A phenylalanine set in a helix, with charged residues close by, was the most distinctive feature of the site studied here. The target was a PhoU domain-containing protein from a Candidatus Lokiarchaeota archaeon, and the binder was a nanobody of 120 residues. All structures and binding outcomes came from a prediction model, and none was measured by experiment.

Target sequence: MGLKVYPFEIFDDIKADLKKINNLCLEAVENLVEMINLMETDFDTAYKKSFHIETLKRSARDAKFKVLGLVYQKPEEKSLRVYLTSKICIKMFDMIVRSEEISDFLRSLIVKYPSK

Starting nanobody: EVQLVESGGGLVQAGGSLRLSCAASGFTVSTNYMYWYRQAPGKEREWVAAIDTDGYTSYADSVKGRFTISRDNSKNTVYLQMNSLKPEDTAVYYCNVFIEPPSPSADAYWGQGTQVTVSS

Folding the sequences together gives this model.
């Protein structure tokens, strides 16, 4: 699959932080899937997973602020490159927020229906 | 017209405190990401603190625990409370907003800056 629109490159000084947010996204989703599986067998471990996802969200929020801080100071502040990079960053963070919201809902079910 | 006016800088002894203000007009601070940056002589401008639209704050490691960003929506103003100031905090401090228009073109706006000098 190849789409050729025009050259779009991620700024060199933000690649690492944007990759960090992407990796935090993947980890959040993986932990959410694990939490769902544990809901049938191990409420204590599932409960602890929800706090880990919350920690991933906090780390991603800090990385998001750093990425946006760097992008907003670029000399090309009116360019399409600045806009798209900021949107990608915000959208990736939003995915982590959705994962944490789901995990928070699952945590409330553990509290309401304990295995006693 | 978008304007950002920083104030509150000055000379202070190490260990002292200052509160910077950024008065904004032409946009609403509470619906935008607001940043404080600083630039020391001969160094690149670096971000210091940020507050997002839902009020969450983030800080550079060098100032975490000493600086606090806040806003007063009724005054359309952002603040930077700087405590336990060190000589390395000496810089021009700038307030910044990045306003997303309805098109993919987007604008970043900067104030003129306010000088903070921390003497040993």
């Amino acid at each position: 699959m190849g789409l050729k629109v025009y050259p779009f490159e991620i700024f060199d000084d933000i690649k690492a932080d944007l990759k960090k947010i992407n990796n935090l996204c993947l980890e959040a989703v993986e932990n959410l899937v694990e939490m769902i599986n544990l809901m049938e067998t191990d409420f204590d471990t599932a409960y602890k997973k929800s706090f880990h996802i919350e920690t991933l969200k906090r780390s991603a929020r800090d990385a998001k602020f750093k990425v946006l801080g760097l992008v907003y100071q670029k000399p090309e502040e009116k360019s399409l490159r600045v806009y798209l990079t900021s949107k990608i960053c915000i959208k990736m963070f939003d995915m982590i927020v959705r994962s944490e919201e789901i995990s928070d809902f699952l945590r409330s079910l553990i509290v309401k229906y304990p295995s006693k | 017209e978008v304007q950002l006016v920083e104030s509150g800088g000055g000379l202070v002894q190490a260990g002292g405190s200052l509160r910077l203000s950024c008065a904004a007009s032409g946009f609403t601070v509470s619906t935008n990401y607001m940043y404080w940056y600083r630039q020391a002589p001969g160094k690149e401008r670096e971000w210091v603190a940020a507050i997002d639209t839902d009020g969450y704050t983030s800080y550079a490691d060098s100032v975490k625990g000493r600086f606090t960003i806040s806003r007063d929506n009724s005054k359309n103003t952002v603040y930077l409370q700087m405590n336990s100031l060190k000589p390395e905090d000496t810089a021009v401090y700038y307030c910044n907003v990045f306003i997303e228009p309805p098109s993919p073109s987007a604008d970043a706006y900067w104030g003129q800056g306010t000088q903070v000098t921390v003497s040993s």

Numbering ran sequentially along each chain rather than by an antibody scheme. In the starting model, that phenylalanine, the target's Phe65, met the binder's Tyr35, Ala50, Asp52 and Ser58. The binder's CDR2 faced the charged target residues Arg61, Asp62 and Lys64, while CDR3 reached the target's Tyr72, Tyr83 and Lys87. Each step made one or more replacements in the reference, the best design up to that point, and was compared with it.

## Step 1: all three loops

Y33G, D54P and A108P together were inferior by the score. In the reference, the binder's Tyr33 had rested against target Leu68 and its Asp54 had formed a salt bridge with target Arg61, while Ala108 hardly reached the target. The variant could not be placed with confidence. Losing the ring, losing the charge or constraining two loops with proline could each have contributed.

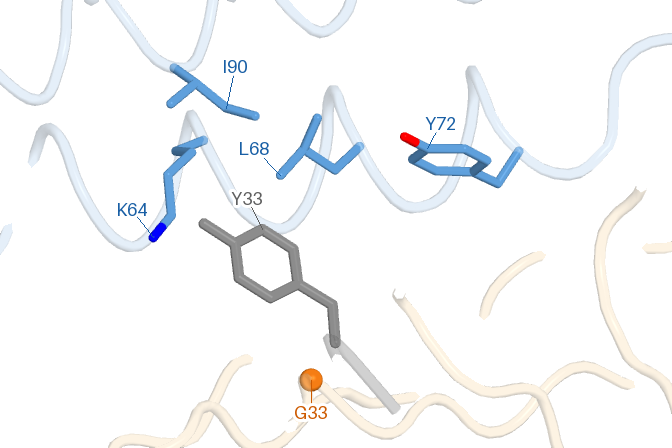
Y33G with target Lys64, Leu68, Tyr72 and Ile90, showing the old side chain in gray, the new one in orange and target residues in blue. The close-ups each come from a single predicted structure, whose polar contacts are dashed; some don't hold up in repeat predictions, and the text doesn't count them.

## Step 2: two aromatic positions

Y35F with F98L left the score about level, and the reference was kept. Without its hydroxyl, binder residue 35 gave up hydrogen bonds to the backbone of target Phe65 and Gly69, but its ring lay against both and against Leu68. The binder's Leu98 kept the contact with target Tyr72 and added Leu68. Nonpolar packing may have offset the missing bonds.

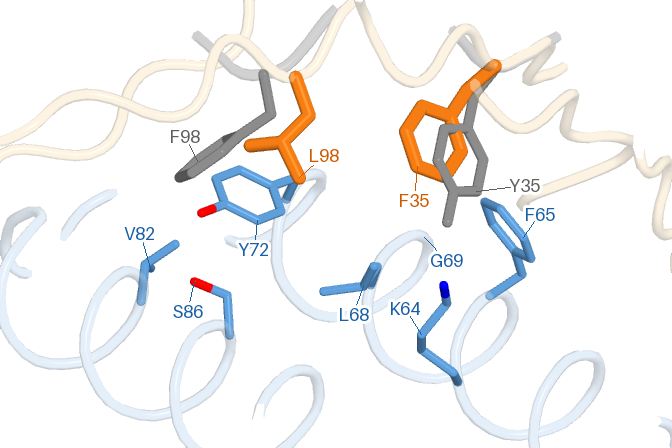
Y35F and F98L with target residues including Phe65, Leu68, Gly69 and Tyr72.

## Step 3: position 52

D52Q produced a large predicted loss. The binder's Asp52 had paired with target Arg61 and Lys64 while touching Phe65, whereas the glutamine variant had no reliable pose. Glutamine is neutral and longer, so this spot probably suited a short acidic side chain.

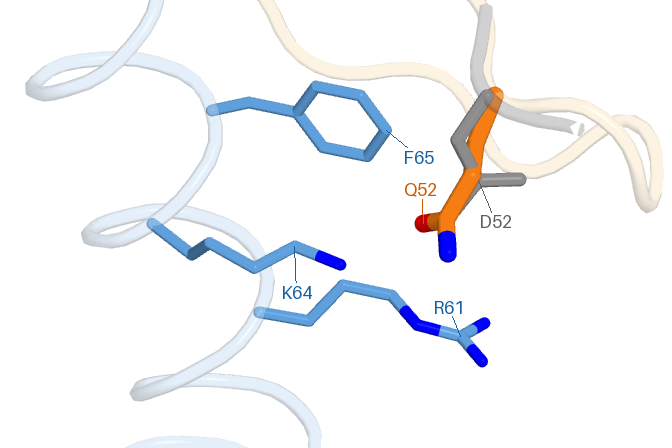
D52Q with target Arg61, Lys64 and Phe65.

## Step 4: position 58

The S58W variant was far inferior by the score. The binder's Ser58 had hydrogen-bonded to target Asp62 and sat against Phe65. With tryptophan there, no dependable complex emerged, plausibly because the large indole found no room beside the target's ring.

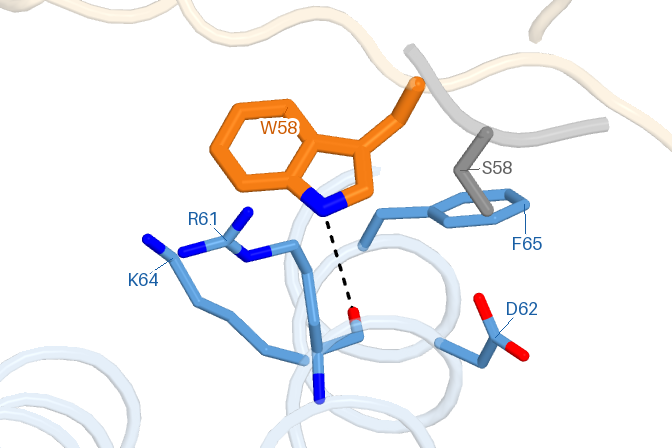
S58W with target Arg61, Asp62, Lys64 and Phe65.

## Step 5: the tip of CDR3

P104A brought neither a predicted gain nor a loss and was not adopted. The binder's Pro104 had leaned on target Tyr83, but alanine made no lasting contact. The salt bridge from binder Glu100 to target Lys87 also disappeared, while the backbone of binder Trp47 gained a hydrogen bond to target Gln73. The contacts of this loop thus appeared partly exchangeable.

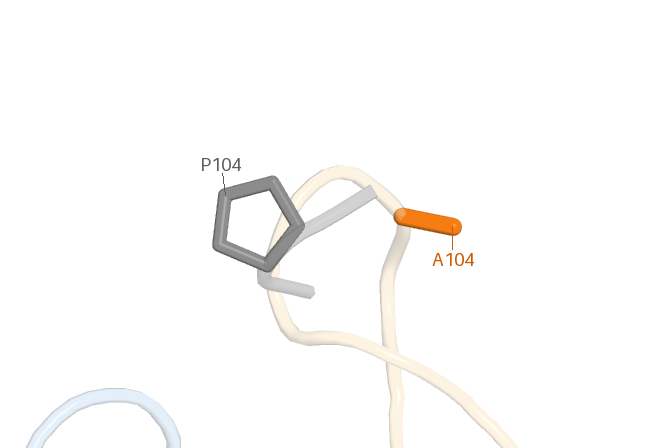
P104A, with no target residue near enough to be drawn.

## Step 6: three tyrosines

Combining Y33F, Y35F and Y56M gave a predicted loss. These binder tyrosines had covered target Leu68, the backbone of Phe65 and Gly69, and Arg61, respectively, and without them the pose was uncertain. Since Y35F had been tolerated alongside F98L, the other replacements or the combined removal of three hydroxyls seemed likelier causes.

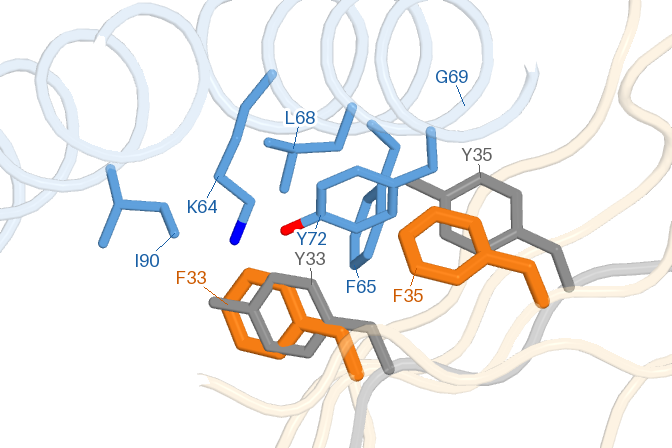
Y35F and Y33F with target residues including Lys64, Phe65, Leu68 and Gly69.

## Step 7: charge in CDR2

With D52K, the predicted loss was large. The binder's salt bridges to target Arg61 and Lys64 had depended on a negative charge, and lysine would have brought a long, positive side chain toward both. The model found no convincing placement, consistent with the preference for a short acid inferred from glutamine.

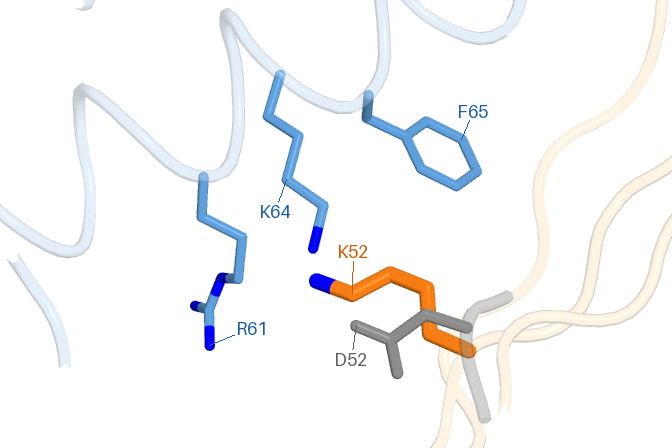
D52K with target Arg61, Lys64 and Phe65.

## Step 8: CDR1 and CDR2

Y35T, I51S and Y56H were jointly inferior by the score and yielded no trustworthy pose. Threonine was probably too short to reach the target backbone at Phe65 and Gly69 as the binder's Tyr35 had, and histidine offered target Arg61 a smaller ring. The binder's Ile51 had only grazed Phe65 but may have supported the fold. These effects could not be separated.

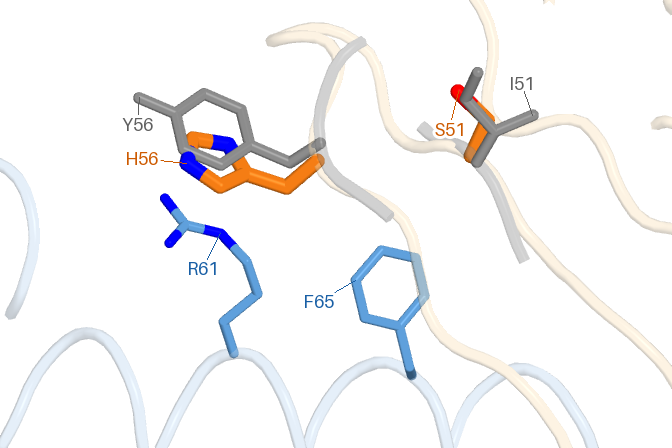
Y56H and I51S with target Arg61 and Phe65.

## Step 9: redistributed bulk

A large predicted loss followed Y35G, D52W and F98Y. The binder lost the ring that had covered target Leu68 and Gly69, traded the acid facing Arg61 and Lys64 for a bulky indole, and acquired a hydroxyl near target Tyr72. Its position became unclear. The result agreed with the other replacements of binder Asp52, although it did not isolate that change.

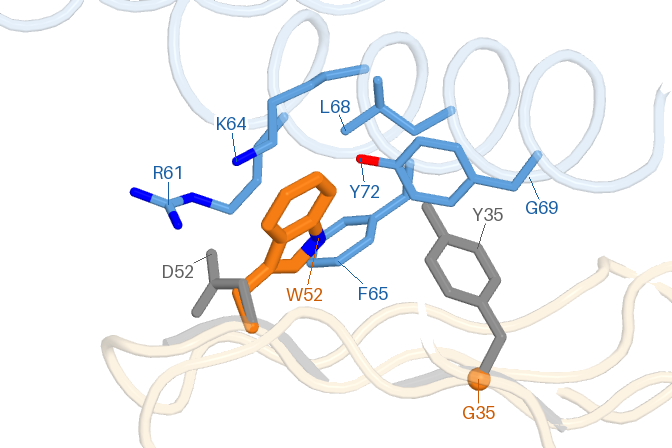
D52W and Y35G, overlaid on the earlier pose, with target residues including Arg61, Lys64, Phe65 and Gly69.

## Step 10: position 53

T53S was superior by the score and became the reference. Neither threonine nor serine held a stable contact with the target. The binder's Tyr33 newly touched target Lys64, while its Asp52 and Asp54 both lost their salt bridges to target Arg61, which therefore seemed dispensable. Removing a methyl group may have let CDR2 settle differently, but the contacts did not clearly explain the gain.

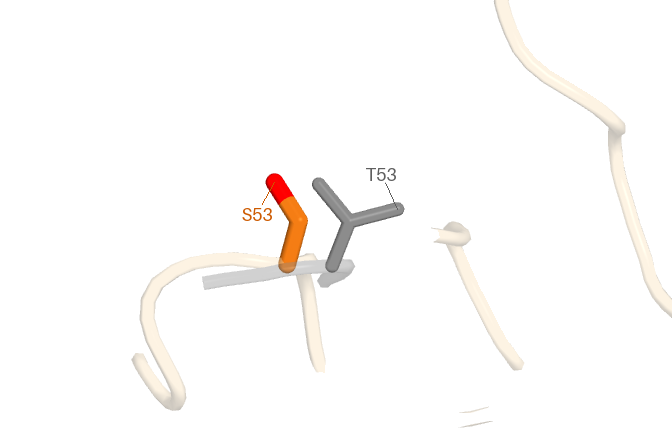
T53S, with no target residue within drawing range.

## Step 11: position 33

Y33S resulted in a predicted loss. The binder's Tyr33 had spanned target Lys64 and Leu68, whereas serine merely brushed Phe65. Nearby, binder Tyr35 lost its hydrogen bonds to the backbone of target Phe65 and Gly69, along with its contact with Leu68. A new contact from binder Tyr56 to target Asp62 did not compensate. The ring at position 33 apparently helped to seat its neighbour as well as covering the helix.

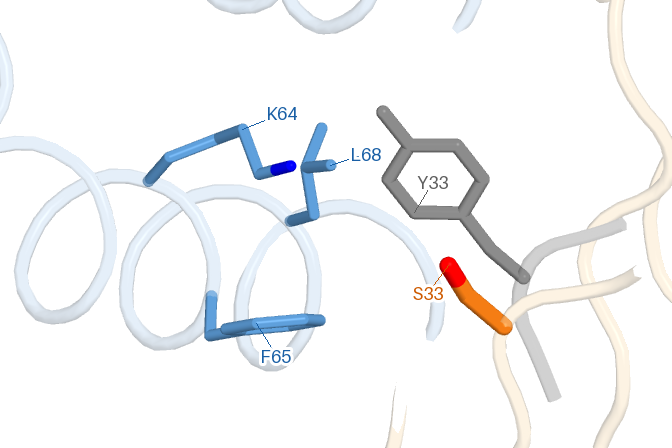
Y33S with target Lys64, Phe65 and Leu68.

## Step 12: CDR2 and CDR3

S58G, F98I and P102G delivered a predicted gain, and all three were carried forward. The pose shifted. Where binder Pro102 had made no persistent contact, glycine formed backbone hydrogen bonds with target Tyr72 and Lys87. The binder's Ile98 lay against target Leu68 and Tyr72, in place of phenylalanine against Tyr72 and Ser86. Binder Gly58 scarcely touched target Phe65, while framework Trp47 gained contacts with that ring and Asp62, and framework Tyr37 bonded to target Gln73.

Some contacts went, including binder Tyr33 with target Lys64 and binder Tyr35 with target Leu68. Less bulk and a freer loop may have allowed a closer fit, though no single replacement could be credited.

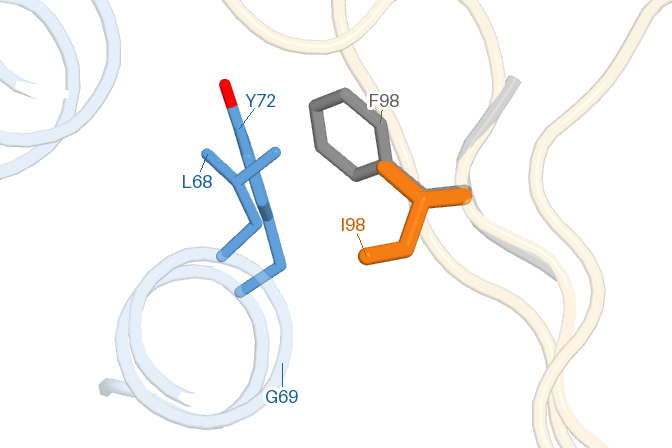
F98I with target Leu68, Gly69 and Tyr72, the old binder overlaid on the new pose.

## Step 13: two new charges

The variant carrying Y35R and P104D was inferior by the score. The binder's Arg35 lay against target Tyr72, abandoning the tyrosine's hold on Phe65 and Gly69, and its Asp104 barely reached target Tyr83. In the shifted pose, binder Arg45 paired with target Glu77, but binder Tyr37 lost its bond to Gln73 and binder Trp47 left Asp62. A flexible, charged side chain was probably a poor substitute for a flat ring against the helix.

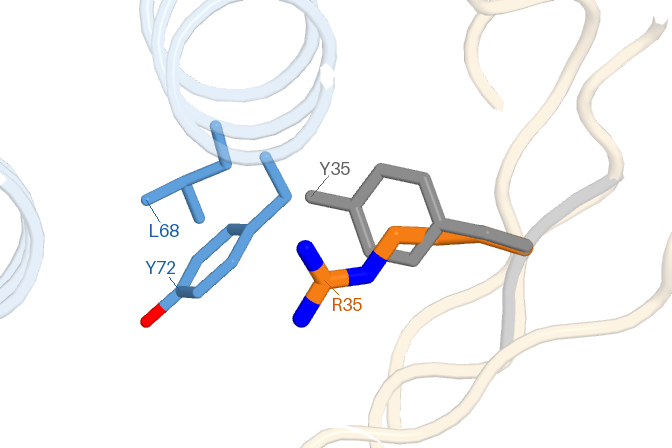
Y35R with target Leu68 and Tyr72, the old binder overlaid on the new pose.

## Step 14: positions 31 and 99

T31S and I99R together gave a predicted gain and entered the reference. Neither binder position engaged the target consistently, before or after. An effect on loop shape or surface polarity was possible, but the contacts offered no explanation.

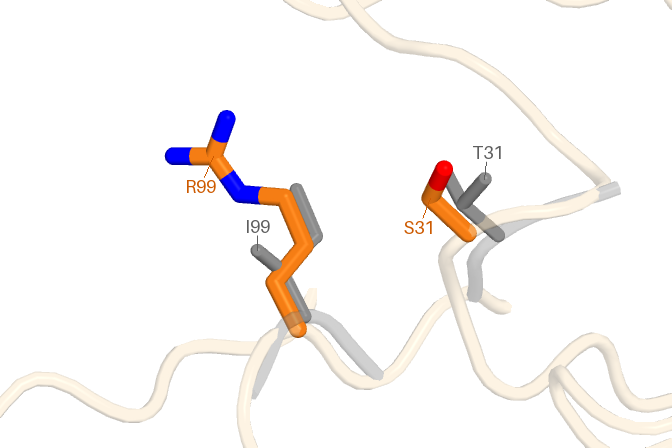
T31S and I99R, with no target residue close enough to show.

## Step 15: backbone and charge

By the score, the combination of I51P, G102K and D107S was far inferior. The binder's Gly102 had bonded through its backbone to target Tyr72 and Lys87, while Ile51 and Asp107 had made only marginal contacts. No credible pose remained. The new lysine may have crowded or repelled target Lys87, and proline may have distorted the strand leading into CDR2.

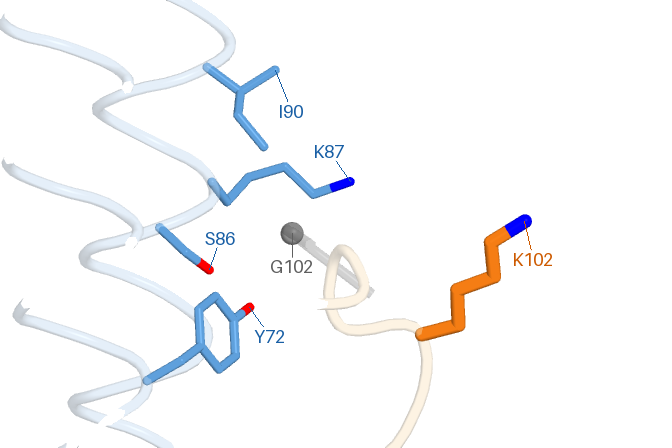
G102K, overlaid on the earlier pose, with target Tyr72, Ser86, Lys87 and Ile90.

## Step 16: two glutamates

Y56E and D107E made little difference to the score, so the reference stood. The binder's Glu56 added a salt bridge to the existing contact with target Arg61, and Glu107 paired with target Lys78, which aspartate had hardly reached. Binder Asp52 also regained a salt bridge to target Lys64. However, binder Tyr37 and Pro101 lost packing against target Gly69 and Tyr72, respectively. Ion pairs at the rim compete with water and may have been worth little.

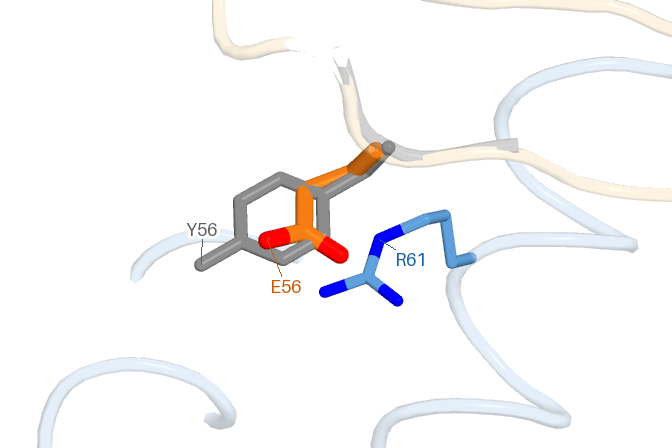
Y56E with target Arg61.

## Step 17: positions 59, 101 and 103

Y59T, P101L and S103Y amounted to a predicted loss. The binder's Tyr103 packed against target Tyr83 more than serine had, but its Leu101 lost the proline's contact with target Tyr72. The pose moved, and target Asp62 lost the backbone bond from binder residue 59, the packing of binder Trp47 and a salt bridge with the binder's own Lys64. New contacts elsewhere apparently did not make up for these.

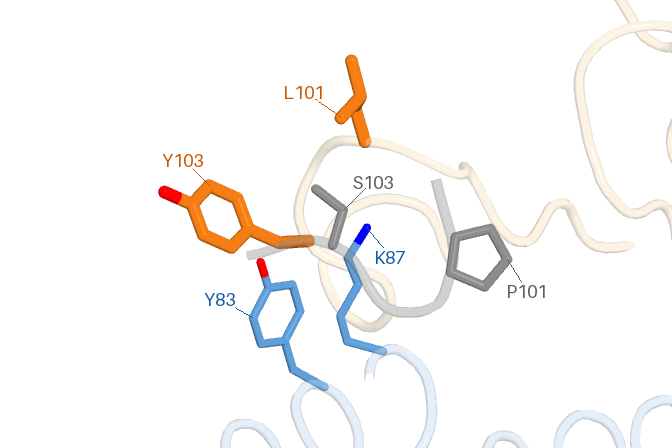
P101L and S103Y with target Tyr83 and Lys87, the old binder overlaid on the new pose.

## Step 18: positions 59, 102 and 106

The design with Y59L, G102S and A106G was inferior by the score. Binder residue 59 again lost its backbone bond to target Asp62. In CDR3, Ser102 did not keep the glycine's bonds to target Tyr72 and Lys87, and Gly106 lost the alanine's packing on Tyr72 and backbone bond to Lys78. The pose shifted, suggesting that backbone contacts could depend on side-chain identity, although the replacements were not tested separately.

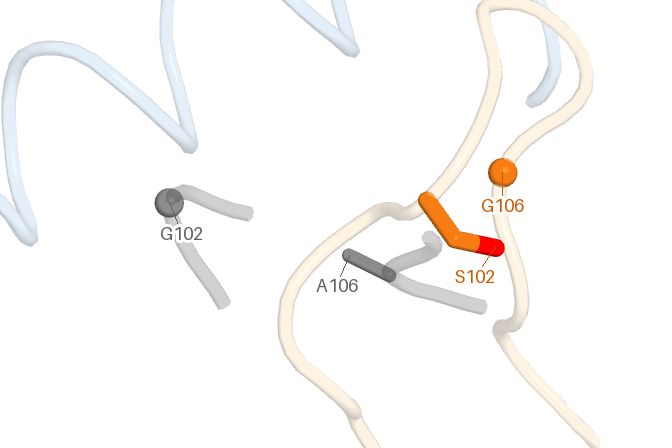
G102S and A106G, the old binder overlaid on the new pose, with no target residue near enough to appear.

## The resulting design

The best design was that of step 14, carrying T31S, T53S, S58G, F98I, I99R and P102G. It was far superior to the start by the score, and its predicted interface was of moderate confidence.

Final nanobody: EVQLVESGGGLVQAGGSLRLSCAASGFTVSSNYMYWYRQAPGKEREWVAAIDSDGYTGYADSVKGRFTISRDNSKNTVYLQMNSLKPEDTAVYYCNVIREPGSPSADAYWGQGTQVTVSS

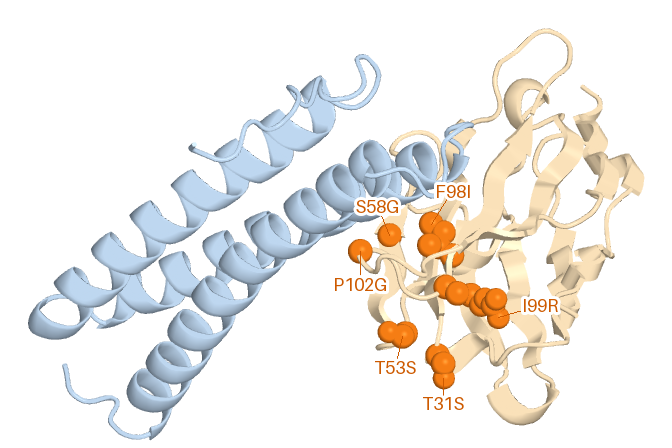
The final complex, with the target in pale blue, the binder in pale orange and side chains differing from the start as orange spheres.

The predictions favored aromatic cover for the target helix around Phe65, Leu68 and Gly69, supplied by binder Tyr33, Tyr35, Tyr37 and Trp47. Binder position 58 suited a very small residue. Position 52 suited aspartate over glutamine or lysine, even though its salt bridges were absent from the final model. Around target Tyr72, the favored design used nonpolar Ile98, Pro101 and Ala106, with Gly102 bonding through its backbone. Binder Tyr59 and Lys64 held target Asp62.

The predictions argued against bulk at binder position 58, a positive charge at 52 and loss of the ring at 33. Less directly, since other replacements came with them, they disfavored nonaromatic residues at 35 and replacing Tyr59 or Gly102. Extra salt bridges at the rim brought no net predicted gain.